Researcher: The target is the copper chaperone PCu(A)C: MQAEAVGIVVSNAVSPAVAPGIKTAAVYFTLANNSGSDADLVAVQSPAFAMAHFHKTAMADGLMTMEPVAQLSIPQGESVSFAPGSLHVMLMGAKKRFEAGDRFMLTLQFGTGTTLEVPVDVVKPGDMSGGSHDHSSMKMN

The starting minibinder is: SLSKEEYADYEMEFFLQMLAIILGKAPPEERQKILEAFVARMNPQFPDVPEWKTLLEGFKEWMNQ

Computed backbone of the complex, before any changes:
Amino acid sequence: MQAEAVGIVVSNAVSPAVAPGIKTAAVYFTLANNSGSDADLVAVQSPAFAMAHFHKTAMADGLMTMEPVAQLSIPQGESVSFAPGSLHVMLMGAKKRFEAGDRFMLTLQFGTGTTLEVPVDVVKPGDMSGGSHDHSSMKMN
Amino acid sequence: SLSKEEYADYEMEFFLQMLAIILGKAPPEERQKILEAFVARMNPQFPDVPEWKTLLEGFKEWMNQ
């Protein structure tokens, strides 16, 4: 499923299902900028959640951390990937429980004032692409 | 707008969704070892947050279904 506005394309937008009682979710997707000019992704919201932010997963002193990302520049002709272990949309305060097979909407805002509505498919965590397949690479013995 | 305690709760929940991805992709025989390693590593980060214990128990139950 793709979403497009003014030459900006979002594809493969997914969110792994979370355990009952958990109200925080992540969204992953690829964003391609074929608009003819550089683009700035400046904000994100979803009507299904109380708050949404951009974050990047990082390691500091051997501990996993999250760093906020206020905005992203996507030069003309380039793509940015939101993937497990890297960039993600963090969604907080879910208004209902989402299960695999469900769908919710995400709104991306750009520095020009343009918005893009992105349908997000909720998937089983084991069906996620781009995660580690080798548990030794996780450094979690 | 978020307090330190509220942000810590959201961070814990995010790391549990990361763990769910890892466990969901792992061979079944490795899942308990991976879970134990994760819990041991994360306890130093969240040792005194009461919500951590509750969330972790619900997560373990969910992953065993």
């Amino acid at each position: 499923m793709q979403a497009e506005a003014v030459g900006i394309v979002v594809s493969n937008a997914v969110s792994p299902a979370v355990a009952p009682g958990i109200k925080t979710a992540a969204v992953y997707f690829t964003l391609a900028n074929n608009s003819g000019s550089d683009a700035d992704l400046v904000a994100v919201q979803s009507p299904a959640f109380a708050m949404a932010h951009f974050h990047k997963t990082a390691m500091a002193d051997g501990l996993m951390t999250m760093e906020p990302v206020a905005q992203l520049s996507i030069p003309q002709g380039e793509s940015v990937s939101f993937a497990p272990g890297s960039l993600h949309v963090m969604l907080m305060g879910a208004k209902k429980r989402f299960e695999a097979g469900d769908r919710f909407m995400l709104t991306l805002q750009f520095g020009t004032g343009t918005t893009l509505e992105v349908p997000v498919d909720v998937v089983k965590p084991g069906d996620m692409s781009g995660g580690s397949h080798d548990h030794s690479s996780m450094k979690m013995n | 707008s978020l307090s330190k305690e509220e942000y810590a709760d959201y961070e814990m929940e995010f790391f549990l969704q990361m763990l769910a991805i890892i466990l969901g992709k792992a061979p079944p025989e490795e899942r308990q070892k991976i879970l134990e390693a994760f819990v041991a590593r994360m306890n130093p980060q969240f040792p005194d947050v009461p919500e951590w214990k509750t969330l972790l128990e619900g997560f373990k139950e969910w992953m065993n279904q």

Where do they meet?

Modeller: Binder helix 1 lies across target strands bearing M64, M66, H88 and M90. Helix 2 reaches target L63 and M140, and helix 3 meets the target's A17 to P20 loop. All structures and binding effects here are computed predictions, not laboratory measurements.

Researcher: What does the binder mutation I21->R do?

Modeller: I21, in helix 1, rests against target P16, P84 and M128. The mutant is a large predicted loss. Arginine reaches target P125 but leaves P16, and its charge probably suits this nonpolar patch poorly.

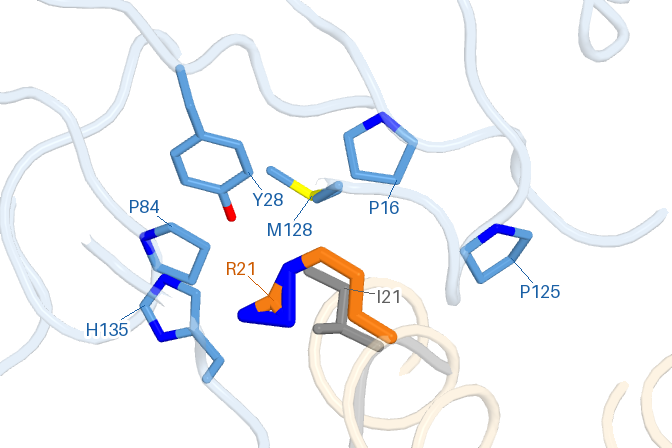
I21->R, with the old side chain gray, the new one orange, and target residues including P16, P84 and M128 blue. Only one of the repeated predictions is pictured each time, with dashes for its possible hydrogen bonds; only those that persist from model to model count as bonds in the text.

Researcher: And F38->K, in helix 2?

Modeller: F38 touches target M140. The mutant ranks better and becomes the best design so far. Lysine has no consistent partner, but binder L55 and F59 now meet target G21 and A19, so helix 3 may sit more favorably.

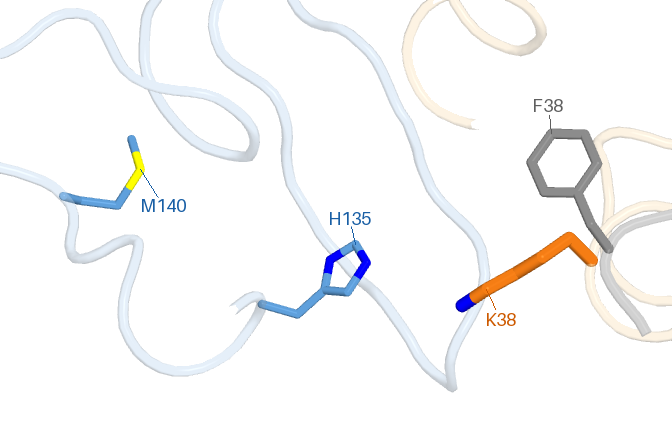
F38->K beside target H135 and M140.

Researcher: What about A20->T, in helix 1?

Modeller: A20 sits against target P125. Computed binding goes down sharply. Threonine keeps that contact, while binder Q17 loses target P16. A branched side chain may be too bulky here.

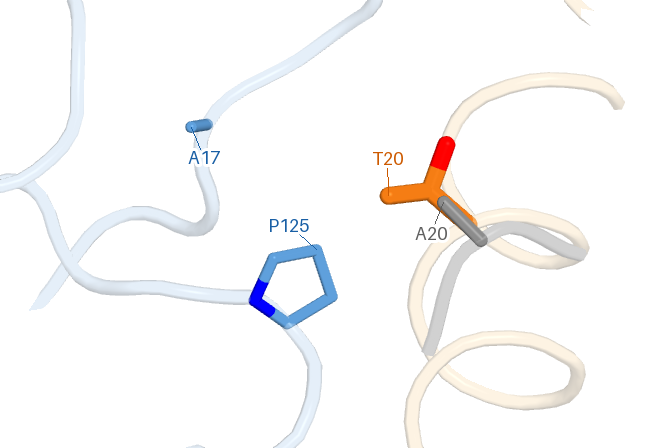
A20->T with target A17 and P125.

Researcher: How does F15->N/W52->Y fare?

Modeller: Neither F15 in helix 1 nor W52 in helix 3 has a lasting target contact at this stage. The pair is predicted to be advantageous and is kept. N15 hydrogen-bonds to the target's M64 backbone, while Y52 stays unengaged. That bond is a plausible cause, though neither mutation is tested alone.

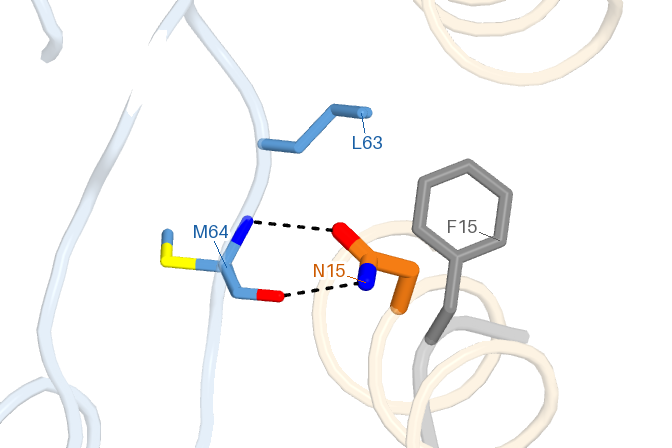
F15->N near target L63 and M64.

Researcher: What happens with F14->D?

Modeller: F14, midway along helix 1, nestles among target T57, M64, M66, H88 and M90. The mutant ranks far worse. Aspartate hydrogen-bonds to H88 but loses T57 and M64, and burying a charge among methionines is probably costly.

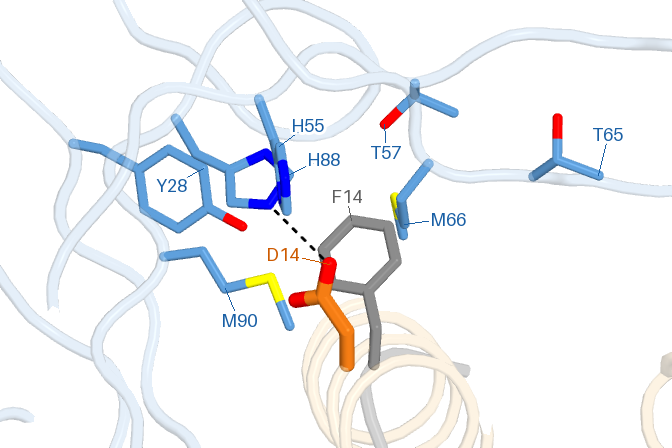
F14->D among target T57, M66, H88 and M90.

Researcher: And E13->V/I21->W/W62->V?

Modeller: E13 hydrogen-bonds to target K23 and T24, I21 meets the patch around target P84, and W62 in helix 3 covers the target's A17 to P20 loop and P125. This is predicted to be severely damaging. No reliable binding arrangement emerges, so contacts cannot apportion the blame.

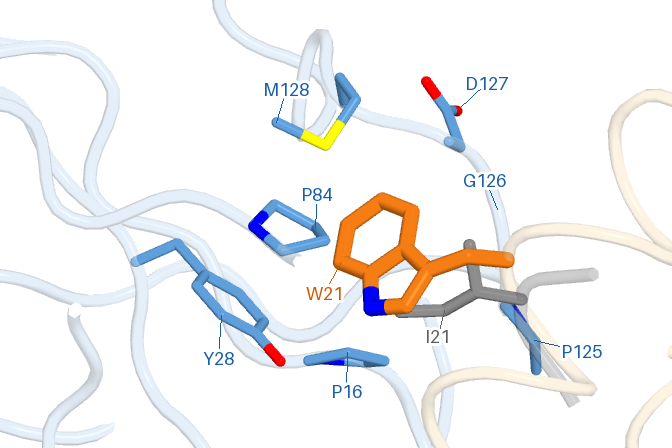
I21->W with target P16, P84 and M128.

Researcher: What of Y10->V/K25->Y, both in helix 1?

Modeller: Y10 touches target T24 and M92, and K25 hydrogen-bonds to the target's M128 backbone. The pair is predicted to be tolerated, ranking about the same, and is not kept. Both replacements preserve those contacts, which may explain the tie.

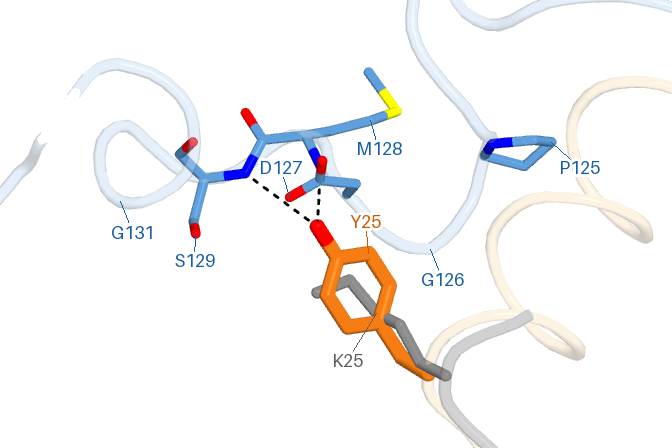
K25->Y beside target G126 and M128.

Researcher: And Y7->S/N15->V?

Modeller: Y7 and N15 hydrogen-bond from helix 1 to the target backbone at M66 and M64, respectively. Computed binding falls steeply. Serine loses contact, and valine only grazes M64. Losing both bonds probably loosens the hold on that strand.

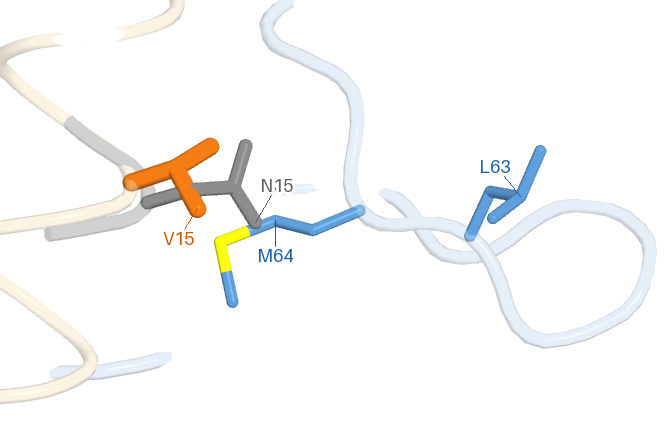
N15->V near target L63 and M64.

Researcher: What about Q17->I/Q45->R/L55->N, one in each helix?

Modeller: Q17 hydrogen-bonds to target T24 and A26, Q45 touches target L63, and L55 meets target G21 and I22. The mutant is predicted to stabilize the complex, and all three mutations carry forward. I17 lies against target V18, I22, T24 and A25, while R45 keeps L63 and N55 keeps I22. Nonpolar packing may outweigh the lost hydrogen bonds, but no single mutation can be credited.

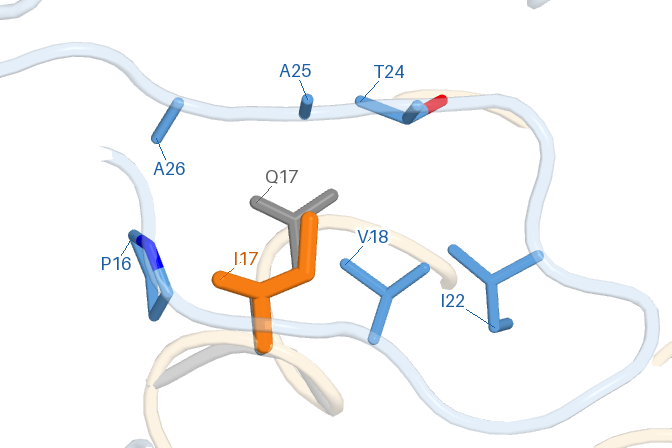
Q17->I among target V18, I22, T24 and A25.

Researcher: How does A20->S/R41->K compare?

Modeller: A20 touches target P125, and R41 in helix 2 meets target G62 and L63. Computed binding is essentially unchanged, so the best design so far stays. Serine retains P125 and lysine retains L63. Serine is presumably small enough to fit where threonine is not.

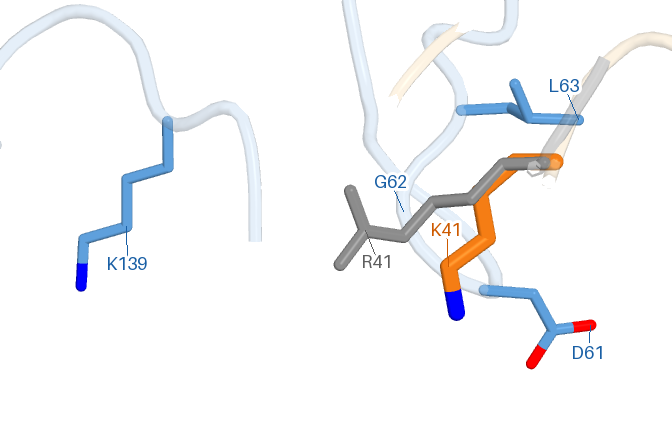
R41->K beside target G62 and L63.

Researcher: And L16->K/G58->N/W62->K?

Modeller: L16 and G58 only brush target I22 and P20, whereas W62 spreads across that loop. The mutant ranks much worse. K16 contacts target I22, N58 has no regular partner, and K62 merely skims target A19 and P20. Losing the broad aromatic surface is a likely contributor.

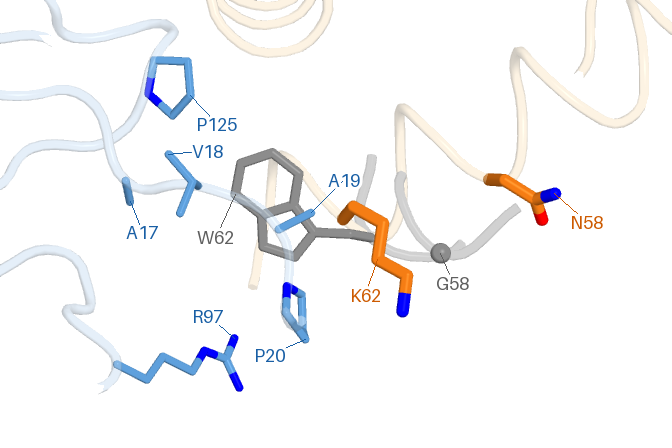
W62->K and G58->N with target A17 to P20 and P125.

Researcher: What does Y10->L/A20->G/R41->K do?

Modeller: Y10 touches target M92, A20 target P125, and R41 target G62 and L63. The result is a large predicted loss. The binder shifts, L10 and G20 disengage, and its Y7 loses target M66. Since K41 appears in a tolerated mutant, suspicion falls more on the other two, and glycine can weaken a helix.

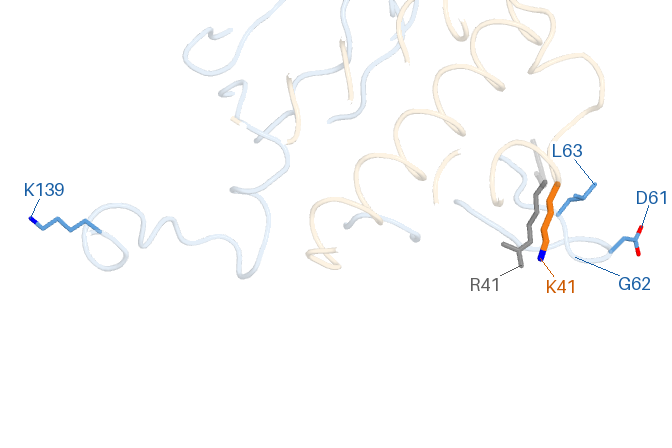
R41->K near target D61, G62 and L63.

Researcher: And N15->M/A20->I?

Modeller: N15 bonds to the target's M64 backbone, and A20 abuts target P125. The pair is predicted to destabilize the complex greatly. Both replacements touch more of the target, but that hydrogen bond disappears and binder F14 loses target T57 and M64. Added bulk may displace helix 1.

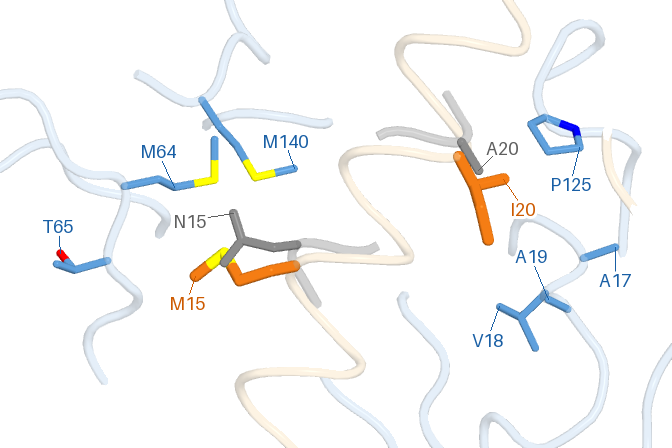
N15->M and A20->I with target V18, M64, T65 and P125.

Researcher: What about E13->G/I17->S?

Modeller: E13 hydrogen-bonds to target K23 and T24, and I17 lies alongside, against target V18, I22, T24 and A25. Computed binding goes far down. Glycine and serine make only glancing contacts, probably being too short to supply either the bonds or the packing.

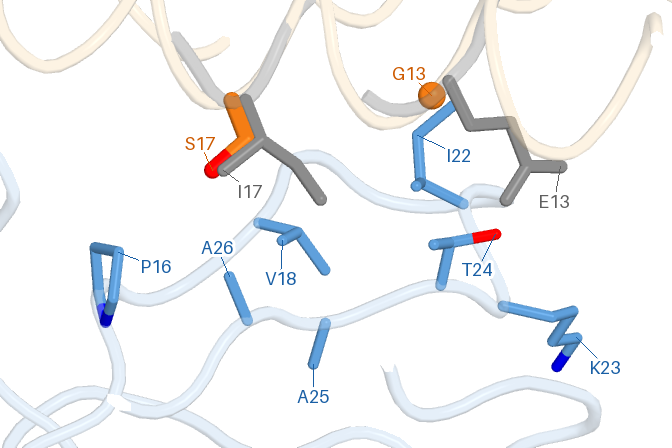
I17->S and E13->G with target V18, I22, K23 and T24.

Researcher: How about E11->D/M18->R/R45->W?

Modeller: E11 touches target T65, M18 meets target M64, P84 and M138, and R45 rests on target L63. This is predicted to be highly damaging. D11 only brushes target M66, R18 keeps just M64, and W45 finds no stable partner. Lost packing and a charge in a nonpolar patch could both contribute.

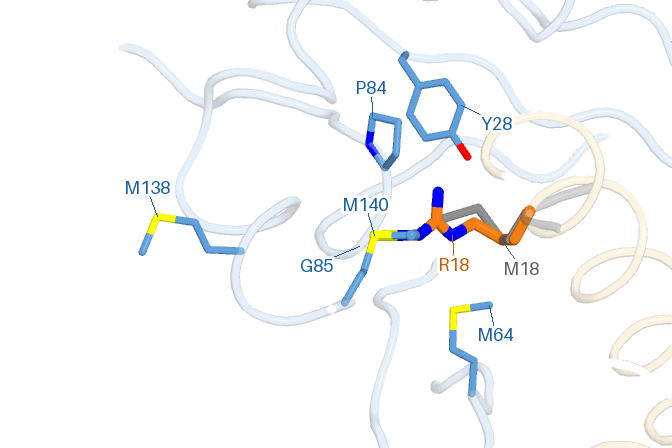
M18->R among target M64, P84 and M138.

Researcher: And W62->Q alone?

Modeller: W62 spans target A17 to P20 and P125. The mutant ranks worse. Glutamine holds only A19 and P20, suggesting that the large ring is needed to bridge this surface.

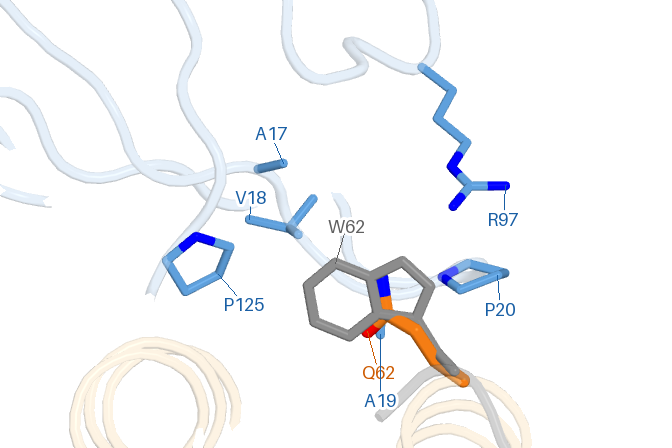
W62->Q beside target A17 to P20 and P125.

Researcher: What does F14->W/I21->F/F59->Y give?

Modeller: F14 occupies the site around target H88, I21 meets target P16, P84 and M128, and F59 touches target A19. The mutant ranks far worse. W14 adds a hydrogen bond to H88, F21 trades P16 for target M138, and Y59 keeps A19. The contacts do not clearly explain so large a drop, though crowding is possible.

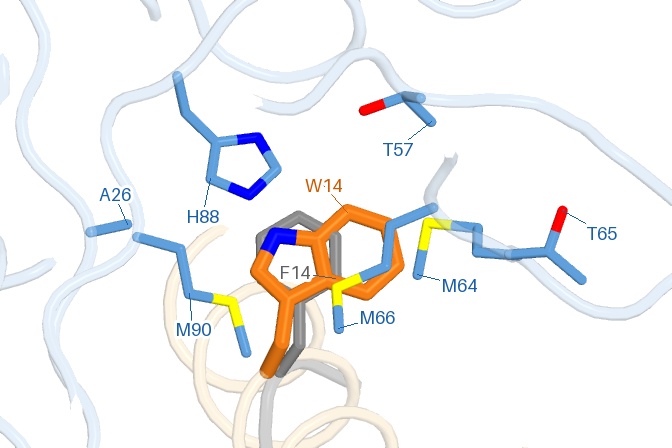
F14->W among target M64, M66, H88 and M90.

Researcher: Which design is best overall?

Modeller: The one carrying F15->N/Q17->I/F38->K/Q45->R/W52->Y/L55->N, which ranks far better than the start and has a confidently predicted interface: SLSKEEYADYEMEFNLIMLAIILGKAPPEERQKILEAKVARMNPRFPDVPEYKTNLEGFKEWMNQ

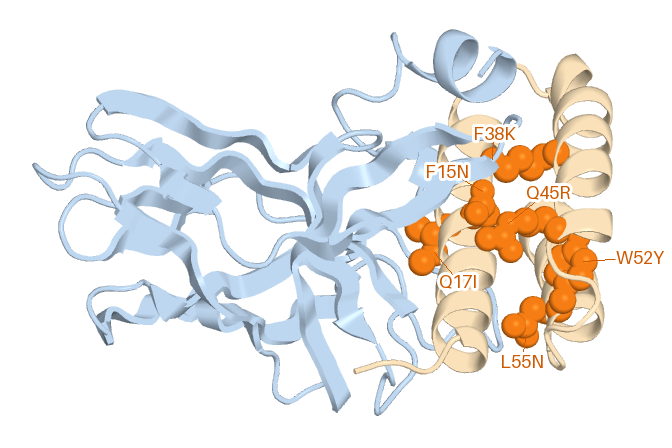
The final complex, with the target pale blue, the binder pale orange, and side chains that differ from the start as orange spheres.

Researcher: So what does this target want from a binder?

Modeller: Single mutations give the clearest evidence. The predictions favor binder F14 among the target's methionines, nonpolar I21 by target P16 and P84, a small residue like A20 against target P125, and W62 across the target's A17 to P20 loop. They also prefer lysine to phenylalanine at binder position 38.

Combined mutants suggest, less certainly, hydrogen bonds to the target backbone from binder Y7, E13 and N15, and nonpolar packing from binder I17 and M18. The predictions disfavor charge at binder positions 14 and 21, branching at 20, and smaller side chains at 62. Extra bulk can rank worse even when it adds contacts.